Q: How can a binder cover a patch of aromatic and aliphatic side chains while also satisfying the charges and exposed backbone around it? That is the problem posed by this DUF1579 domain-containing protein from Polyangiales.

The target: MRRLTGAWSARIKHYERPNQPPRESSGEFLARMDIGGLFLCREVNFGMAGFQGRGITGYDASRGTYVGTWVDSTSPLIYRTEGHFDARGVYCEHSEVPSANGASNRLRLTTEVIAPNQMLLRIYEPDEVGNETLVIQIEHTRRRFID

The starting minibinder, 75 residues long: RPNEAAYAVFLALRKARARQSGRIRLPGPNASPELVRELEEAAAEMERAYRSGASEEELSRLFKKYQRVLAKFVQ

In silico complex, binder last:
Amino acid sequence: MRRLTGAWSARIKHYERPNQPPRESSGEFLARMDIGGLFLCREVNFGMAGFQGRGITGYDASRGTYVGTWVDSTSPLIYRTEGHFDARGVYCEHSEVPSANGASNRLRLTTEVIAPNQMLLRIYEPDEVGNETLVIQIEHTRRRFID
Amino acid sequence: RPNEAAYAVFLALRKARARQSGRIRLPGPNASPELVRELEEAAAEMERAYRSGASEEELSRLFKKYQRVLAKFVQ
Repeated sequence: MRRLTGAWSARIKHYERPNQPPRESSGEFLARMDIGGLFLCREVNFGMAGFQGRGITGYDASRGTYVGTWVDSTSPLIYRTEGHFDARGVYCEHSEVPSANGASNRLRLTTEVIAPNQMLLRIYEPDEVGNETLVIQIEHTRRRFID
Repeated sequence: RPNEAAYAVFLALRKARARQSGRIRLPGPNASPELVRELEEAAAEMERAYRSGASEEELSRLFKKYQRVLAKFVQ
């Protein structure tokens, strides 16, 4: 988890449709080892837009995975997250909120540190057939290290 | 010039679509047909503005309006 920490500036691509050029946005993201250094705490504060987000992730030894929550100002929902580092060190996770009808708003995310100060986040959403579509790509540049 | 509002609106619209398709539900003691309609009207306004390339200021205003309606579900 420490590999993901920092103050990051970001170039954000968001894809309304799979075969169309993305719209680009910018933003800033913070991640620190916090709460006694036991948790990765992530935050987003887009003050001009009014967008805020918070994530807390810890390690669940009984599952052998990282488990956490994510909330943001686009809904009152609390998303559950679970993830692991693959053999290449890519952080692979999913997020979802339970649904009463068995369907869920499940997303798959990958986070890769591609250079000492560069981190690439990709977010995929399943279509109705179960194929995954890239909906968000965030190219992070570290502005500062955060312990 | 930051363009953070377009991303916020994009995220909100994806959750609105998930709600409309039944994949998620809004929790809250105060959900009523009238409040749901108010939320859907605010979402539609954001979508039109997003697709028309509205300014960051207009998108921010509409996103904050949408957030105020969301807050009514949990008050």

A: It starts with three helices and nearby loops against the site. Every structure and outcome here comes from a computer prediction, with nothing measured in a lab.

Q: What does A12F+G53L do?

A: Predicted affinity falls sharply. Ala12 in helix 1 rests against target Thr74, whereas phenylalanine finds no lasting contact, perhaps for lack of room. Leu53, in a loop, meets target Arg23. Neither replacement can be blamed alone.

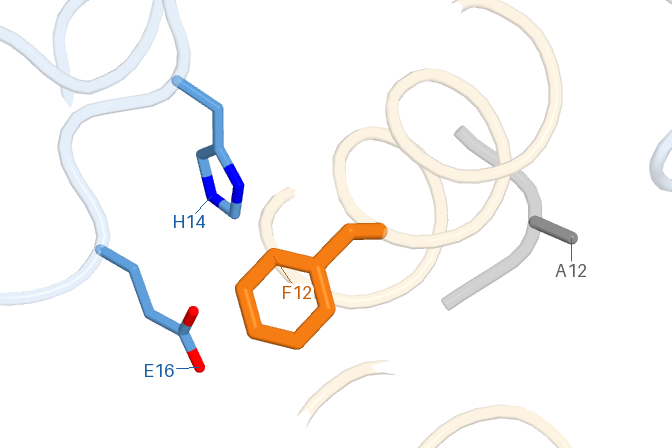
A12F near target His14 and Glu16, with the old binder overlaid on the new pose, the old side chain gray, the new orange and target residues blue. These views use one predicted model apiece and draw its polar contacts as dashes; only those that persist from model to model count as bonds in the text.

Q: And E4S+R14N, in helix 1?

A: The modelled interaction gets weaker. Ser4 still touches target Phe46, but the short, neutral Asn14 loses arginine's salt bridge to target Glu125 and its packing against Val135, probably the greater cost.

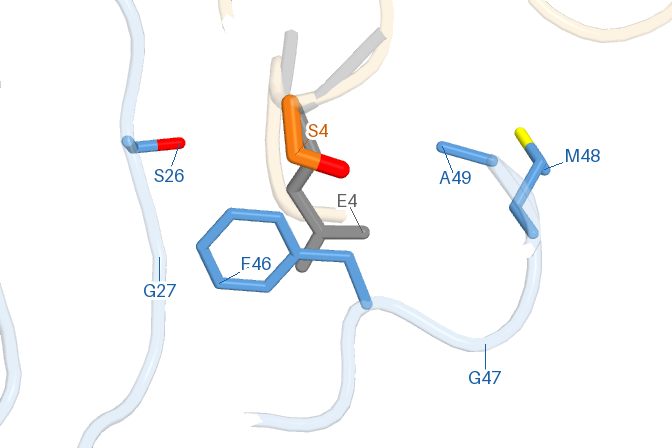
E4S beside target Phe46, Gly47 and Met48.

Q: What about R14W+K64V?

A: Predicted affinity is lower. Trp14 adds packing against target Leu107 and Ile136 but offers Glu125 a hydrogen bond in place of a salt bridge. In helix 3, Val64 cannot keep lysine's hydrogen bond to the target's Met48 backbone. Extra packing apparently fails to repay these polar losses.

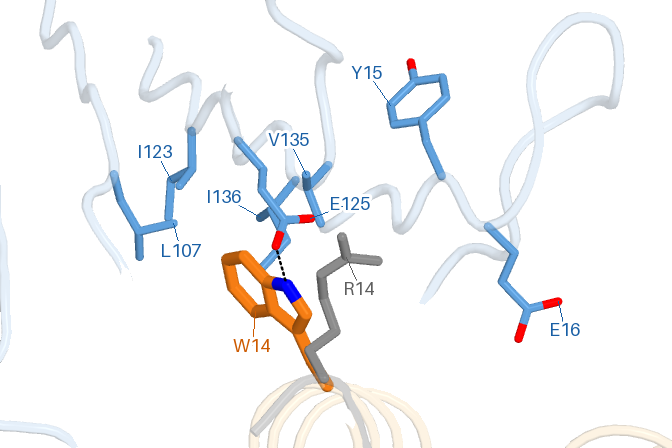
R14W among target Leu107, Glu125, Val135 and Ile136.

Q: How does Y66F+L70A fare in helix 3?

A: It brings a large predicted loss. Either ring at position 66 only grazes target Thr74, while alanine gives up Leu70's packing there. Binder Gln67 also loses its hydrogen bond to the target's Ser73 backbone, so the helix may sit less snugly.

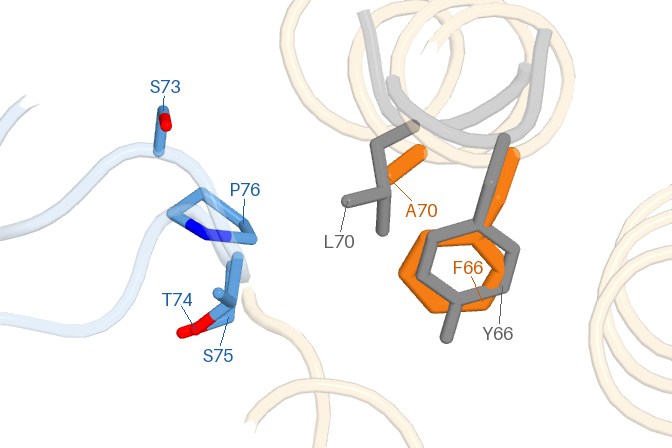
L70A and Y66F near target Ser73, Thr74 and Pro76.

Q: What follows from F10S+K64D?

A: Predicted affinity falls steeply. Phe10 in helix 1 lies against target His14, Tyr15 and Ile136; the small serine reaches only His14, though it hydrogen-bonds there. Asp64 drops the bond to target Met48, and binder Tyr50 leaves target His14.

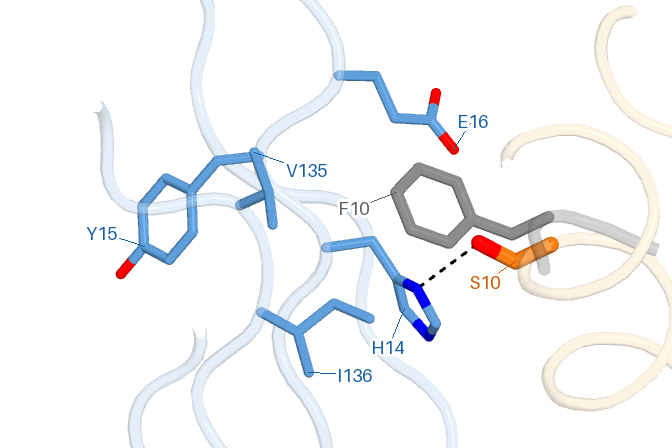
F10S beside target His14, Tyr15 and Ile136.

Q: And the trial of A18K+S60A?

A: Predicted affinity is about level, so the starting design stays. Ala18 in helix 1 hardly reaches the target, whereas lysine forms a salt bridge with target Glu125. In helix 3, Ala60 trades a hydrogen bond to the target's Met48 backbone for packing. The effects may cancel.

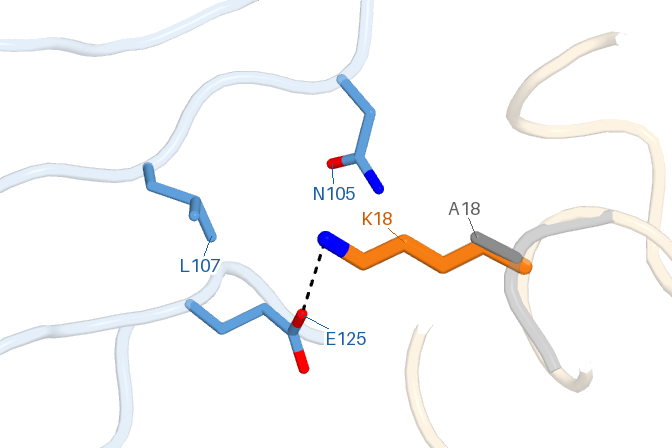
A18K near target Asn105, Leu107 and Glu125.

Q: What happens with A6E+A12N, in helix 1?

A: The modelled interaction gets weaker. Glu6 turns alanine's contact with target Arg23 into a salt bridge, and Asn12 still meets target Thr74. However, binder Asn3, Ser60 and Gln67 each lose a hydrogen bond, suggesting that the larger side chains disturb the fit elsewhere.

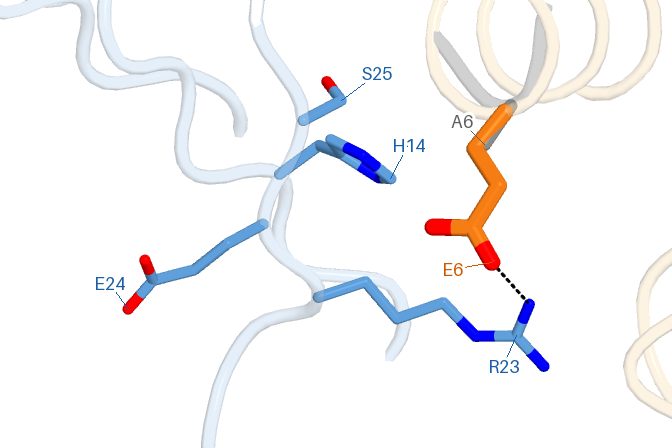
A6E near target His14, Arg23 and Ser25.

Q: What about A18K+G53R?

A: Predicted affinity rises, making this the best design so far, and both replacements carry forward. Lys18 again pairs with target Glu125. Arg53 lies against target Arg23 despite their like charges, where glycine only brushed it. Binder Asn3 also shifts a backbone hydrogen bond from target Ser25 to Ser26. The salt bridge plausibly helps, but neither replacement is tested alone.

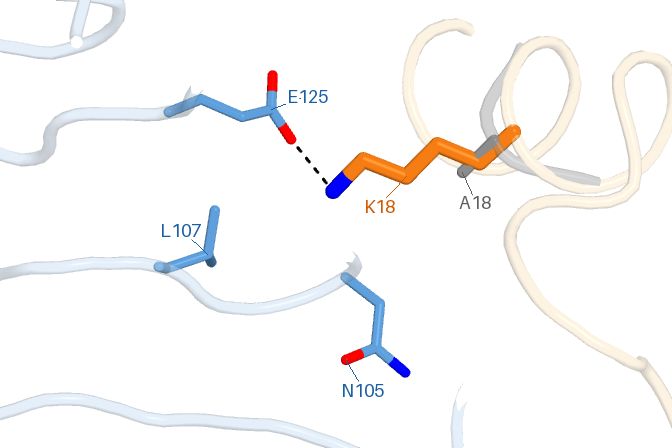
A18K with target Asn105, Leu107 and Glu125.

Q: What does I24F+F63M do to that design?

A: Predicted affinity is far lower. In a loop, Phe24 keeps isoleucine's contact with target Asn105 but loses Leu77. In helix 3, the Phe63 ring rests against target Gly50, Phe51 and Thr74, whereas flexible methionine only skims the surface. Both give up nonpolar contact, a likely cause.

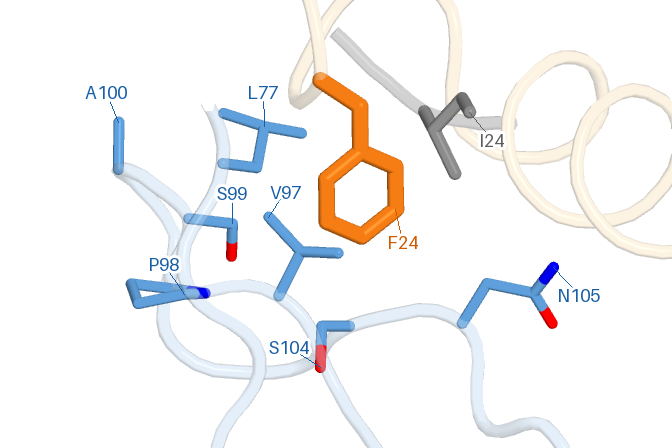
I24F near target Leu77, Val97 and Asn105.

Q: And Y7F+K15I, in helix 1?

A: The modelled interaction gets stronger, and both replacements join the best design so far. Phe7 keeps tyrosine's packing against target Ile12, His14, Phe46 and Ile136, so the hydroxyl seems dispensable. Ile15 gives up lysine's salt bridge to target Asp72 and its contacts with Thr74 and Tyr79, meeting Leu77 instead. Burying fewer polar groups may help, as may new links from binder Arg1 to target Glu28 and from binder Pro2 to the target's Ser26 backbone.

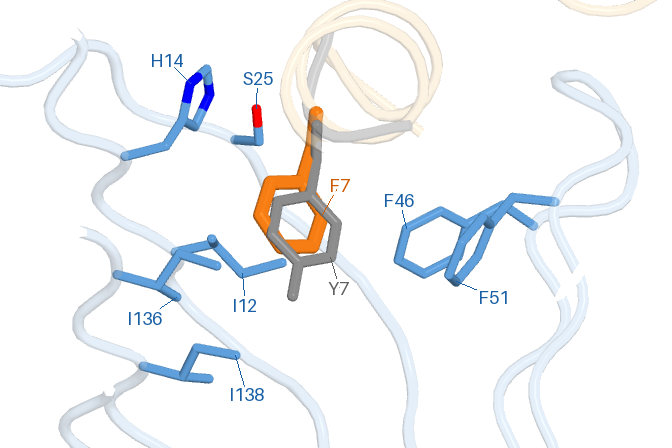
Y7F among target Ile12, His14, Phe46 and Ile136.

Q: How does N3G+R19F fare?

A: Predicted affinity holds roughly steady, and neither is kept. In the opening loop, Gly3 retains a backbone hydrogen bond to target Ser25 but loses asparagine's packing there and its bond to the Glu24 backbone. Position 19 in helix 1 has no lasting target contact with either side chain.

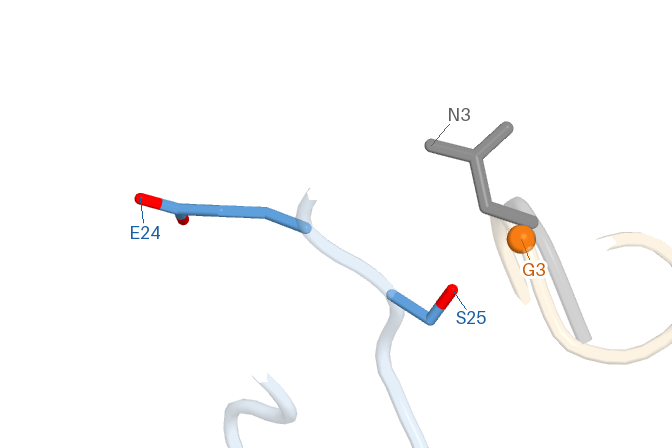
N3G beside target Glu24 and Ser25.

Q: What comes of A6E+Q67R?

A: A predicted loss. Glu6 again pairs with target Arg23, but Arg67 merely touches target Ser73, giving up glutamine's hydrogen bonds to Gly50 and Ser73. The links from binder Arg1 and Pro2 to target Glu28 and Ser26 also disappear.

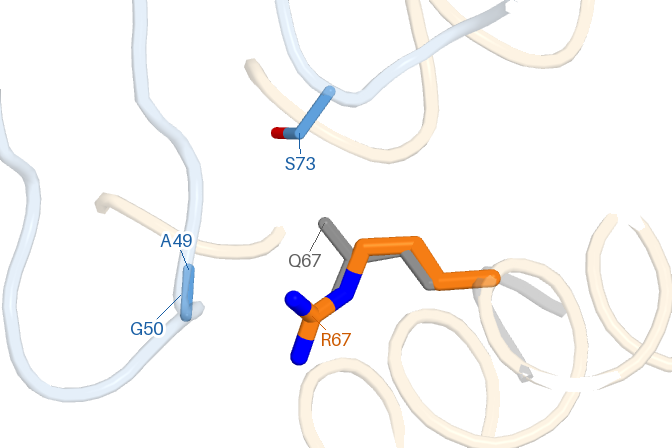
Q67R near target Ala49, Gly50 and Ser73.

Q: And N3G+Q67R?

A: Predicted affinity is essentially unchanged, so neither carries forward. Gly3 keeps its backbone bond to target Ser25, and this time Arg67 hydrogen-bonds to the target's Gly50 backbone. Arginine therefore seems tolerable, which casts suspicion on Glu6 in the previous trial.

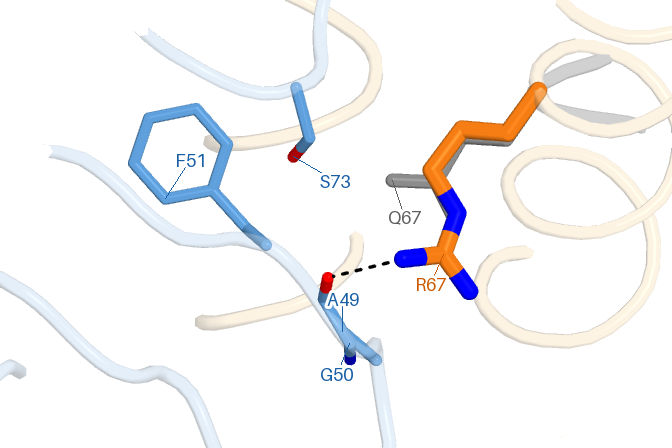
Q67R with target Gly50, Phe51 and Ser73.

Q: What does F7N+F10M do?

A: The modelled interaction gets much weaker. Asn7 hydrogen-bonds to target His14 and Ser25 but abandons Ile12, Phe46 and Ile136, while Met10 keeps only target His14. The binder's Arg1 and Pro2 links go too. The new polar bonds apparently cannot replace two rings covering a largely nonpolar surface.

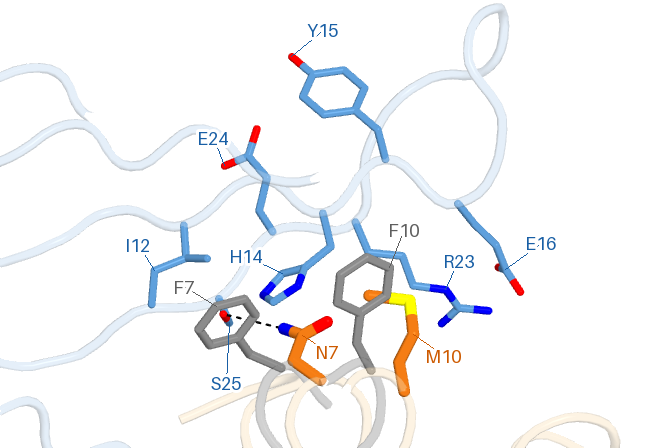
F7N and F10M near target Ile12, His14, Tyr15 and Ser25.

Q: What about R17G+F63Y?

A: Predicted affinity falls. Gly17 removes a salt bridge to target Glu16 and may loosen helix 1. Tyr63 keeps the ring's packing against target Phe51 and Thr74 and adds hydrogen bonds to Ser73, but the binder's Arg1 and Pro2 links are lost. Glycine looks the likelier cause, though the trial cannot separate the two.

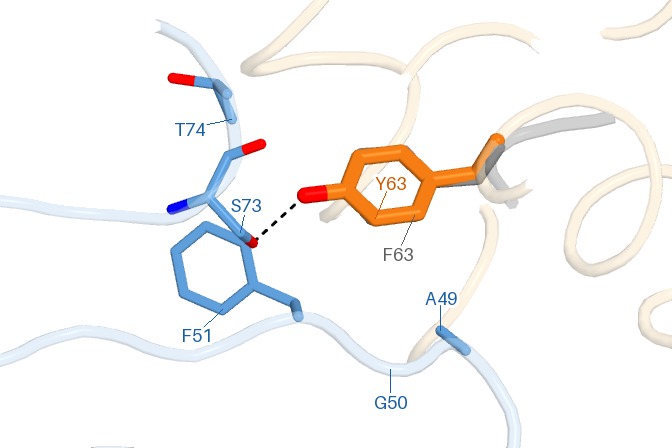
F63Y beside target Phe51, Ser73 and Thr74.

Q: And A8H+S21T, in helix 1?

A: There is a large predicted loss. His8 adds target Phe46 to alanine's contact with Phe51, and the Thr21 backbone hydrogen-bonds to target Asn101, which serine only grazed. These contacts do not explain the result. Histidine may crowd the interface, and the binder's Arg1 and Pro2 links again vanish.

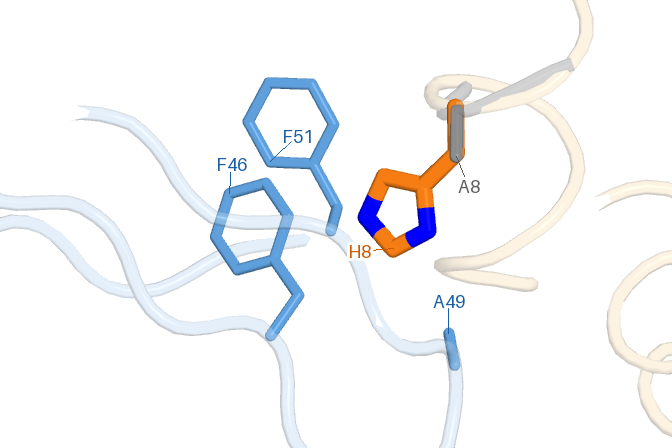
A8H near target Phe46, Ala49 and Phe51.

Q: Which design is best overall?

A: The one carrying Y7F+K15I+A18K+G53R, with higher predicted affinity than the start and a confidently modelled interface.

Its sequence: RPNEAAFAVFLALRIARKRQSGRIRLPGPNASPELVRELEEAAAEMERAYRSRASEEELSRLFKKYQRVLAKFVQ

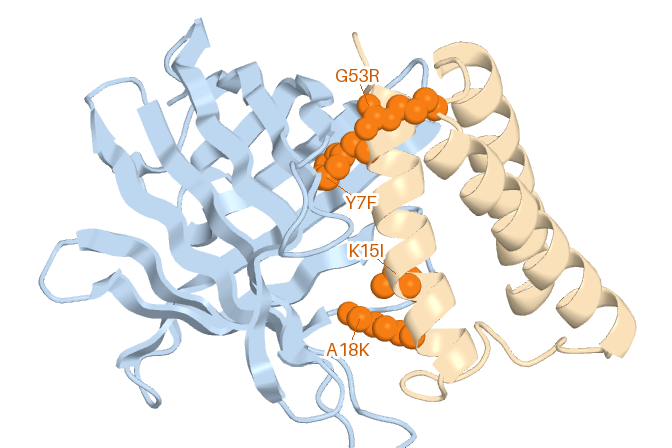
The final complex, with the target pale blue, the binder pale orange and the side chains that differ from the start as orange spheres.

Q: What does this target want from a binder?

A: The predictions favor aromatic rings at binder positions 7 and 10, covering the target around His14 and Ile136, and at 63, against target Phe51 and Thr74. Aliphatic side chains appear to suit binder positions 15, 24 and 70, and small ones 6, 8 and 12.

Around that core, they favor positive charges at binder positions 14 and 18 for target Glu125, and at 17 for target Glu16. Hydrogen-bond donors at binder positions 64 and 67 suit the target's backbone at Met48 and Gly50.

Because the replacements come in pairs, each preference is an inference. Taken together, the predictions argue against removing the core rings, enlarging the alanines at 6, 8 and 12, or giving up the arginines at 14 and 17, even when new contacts appear in exchange.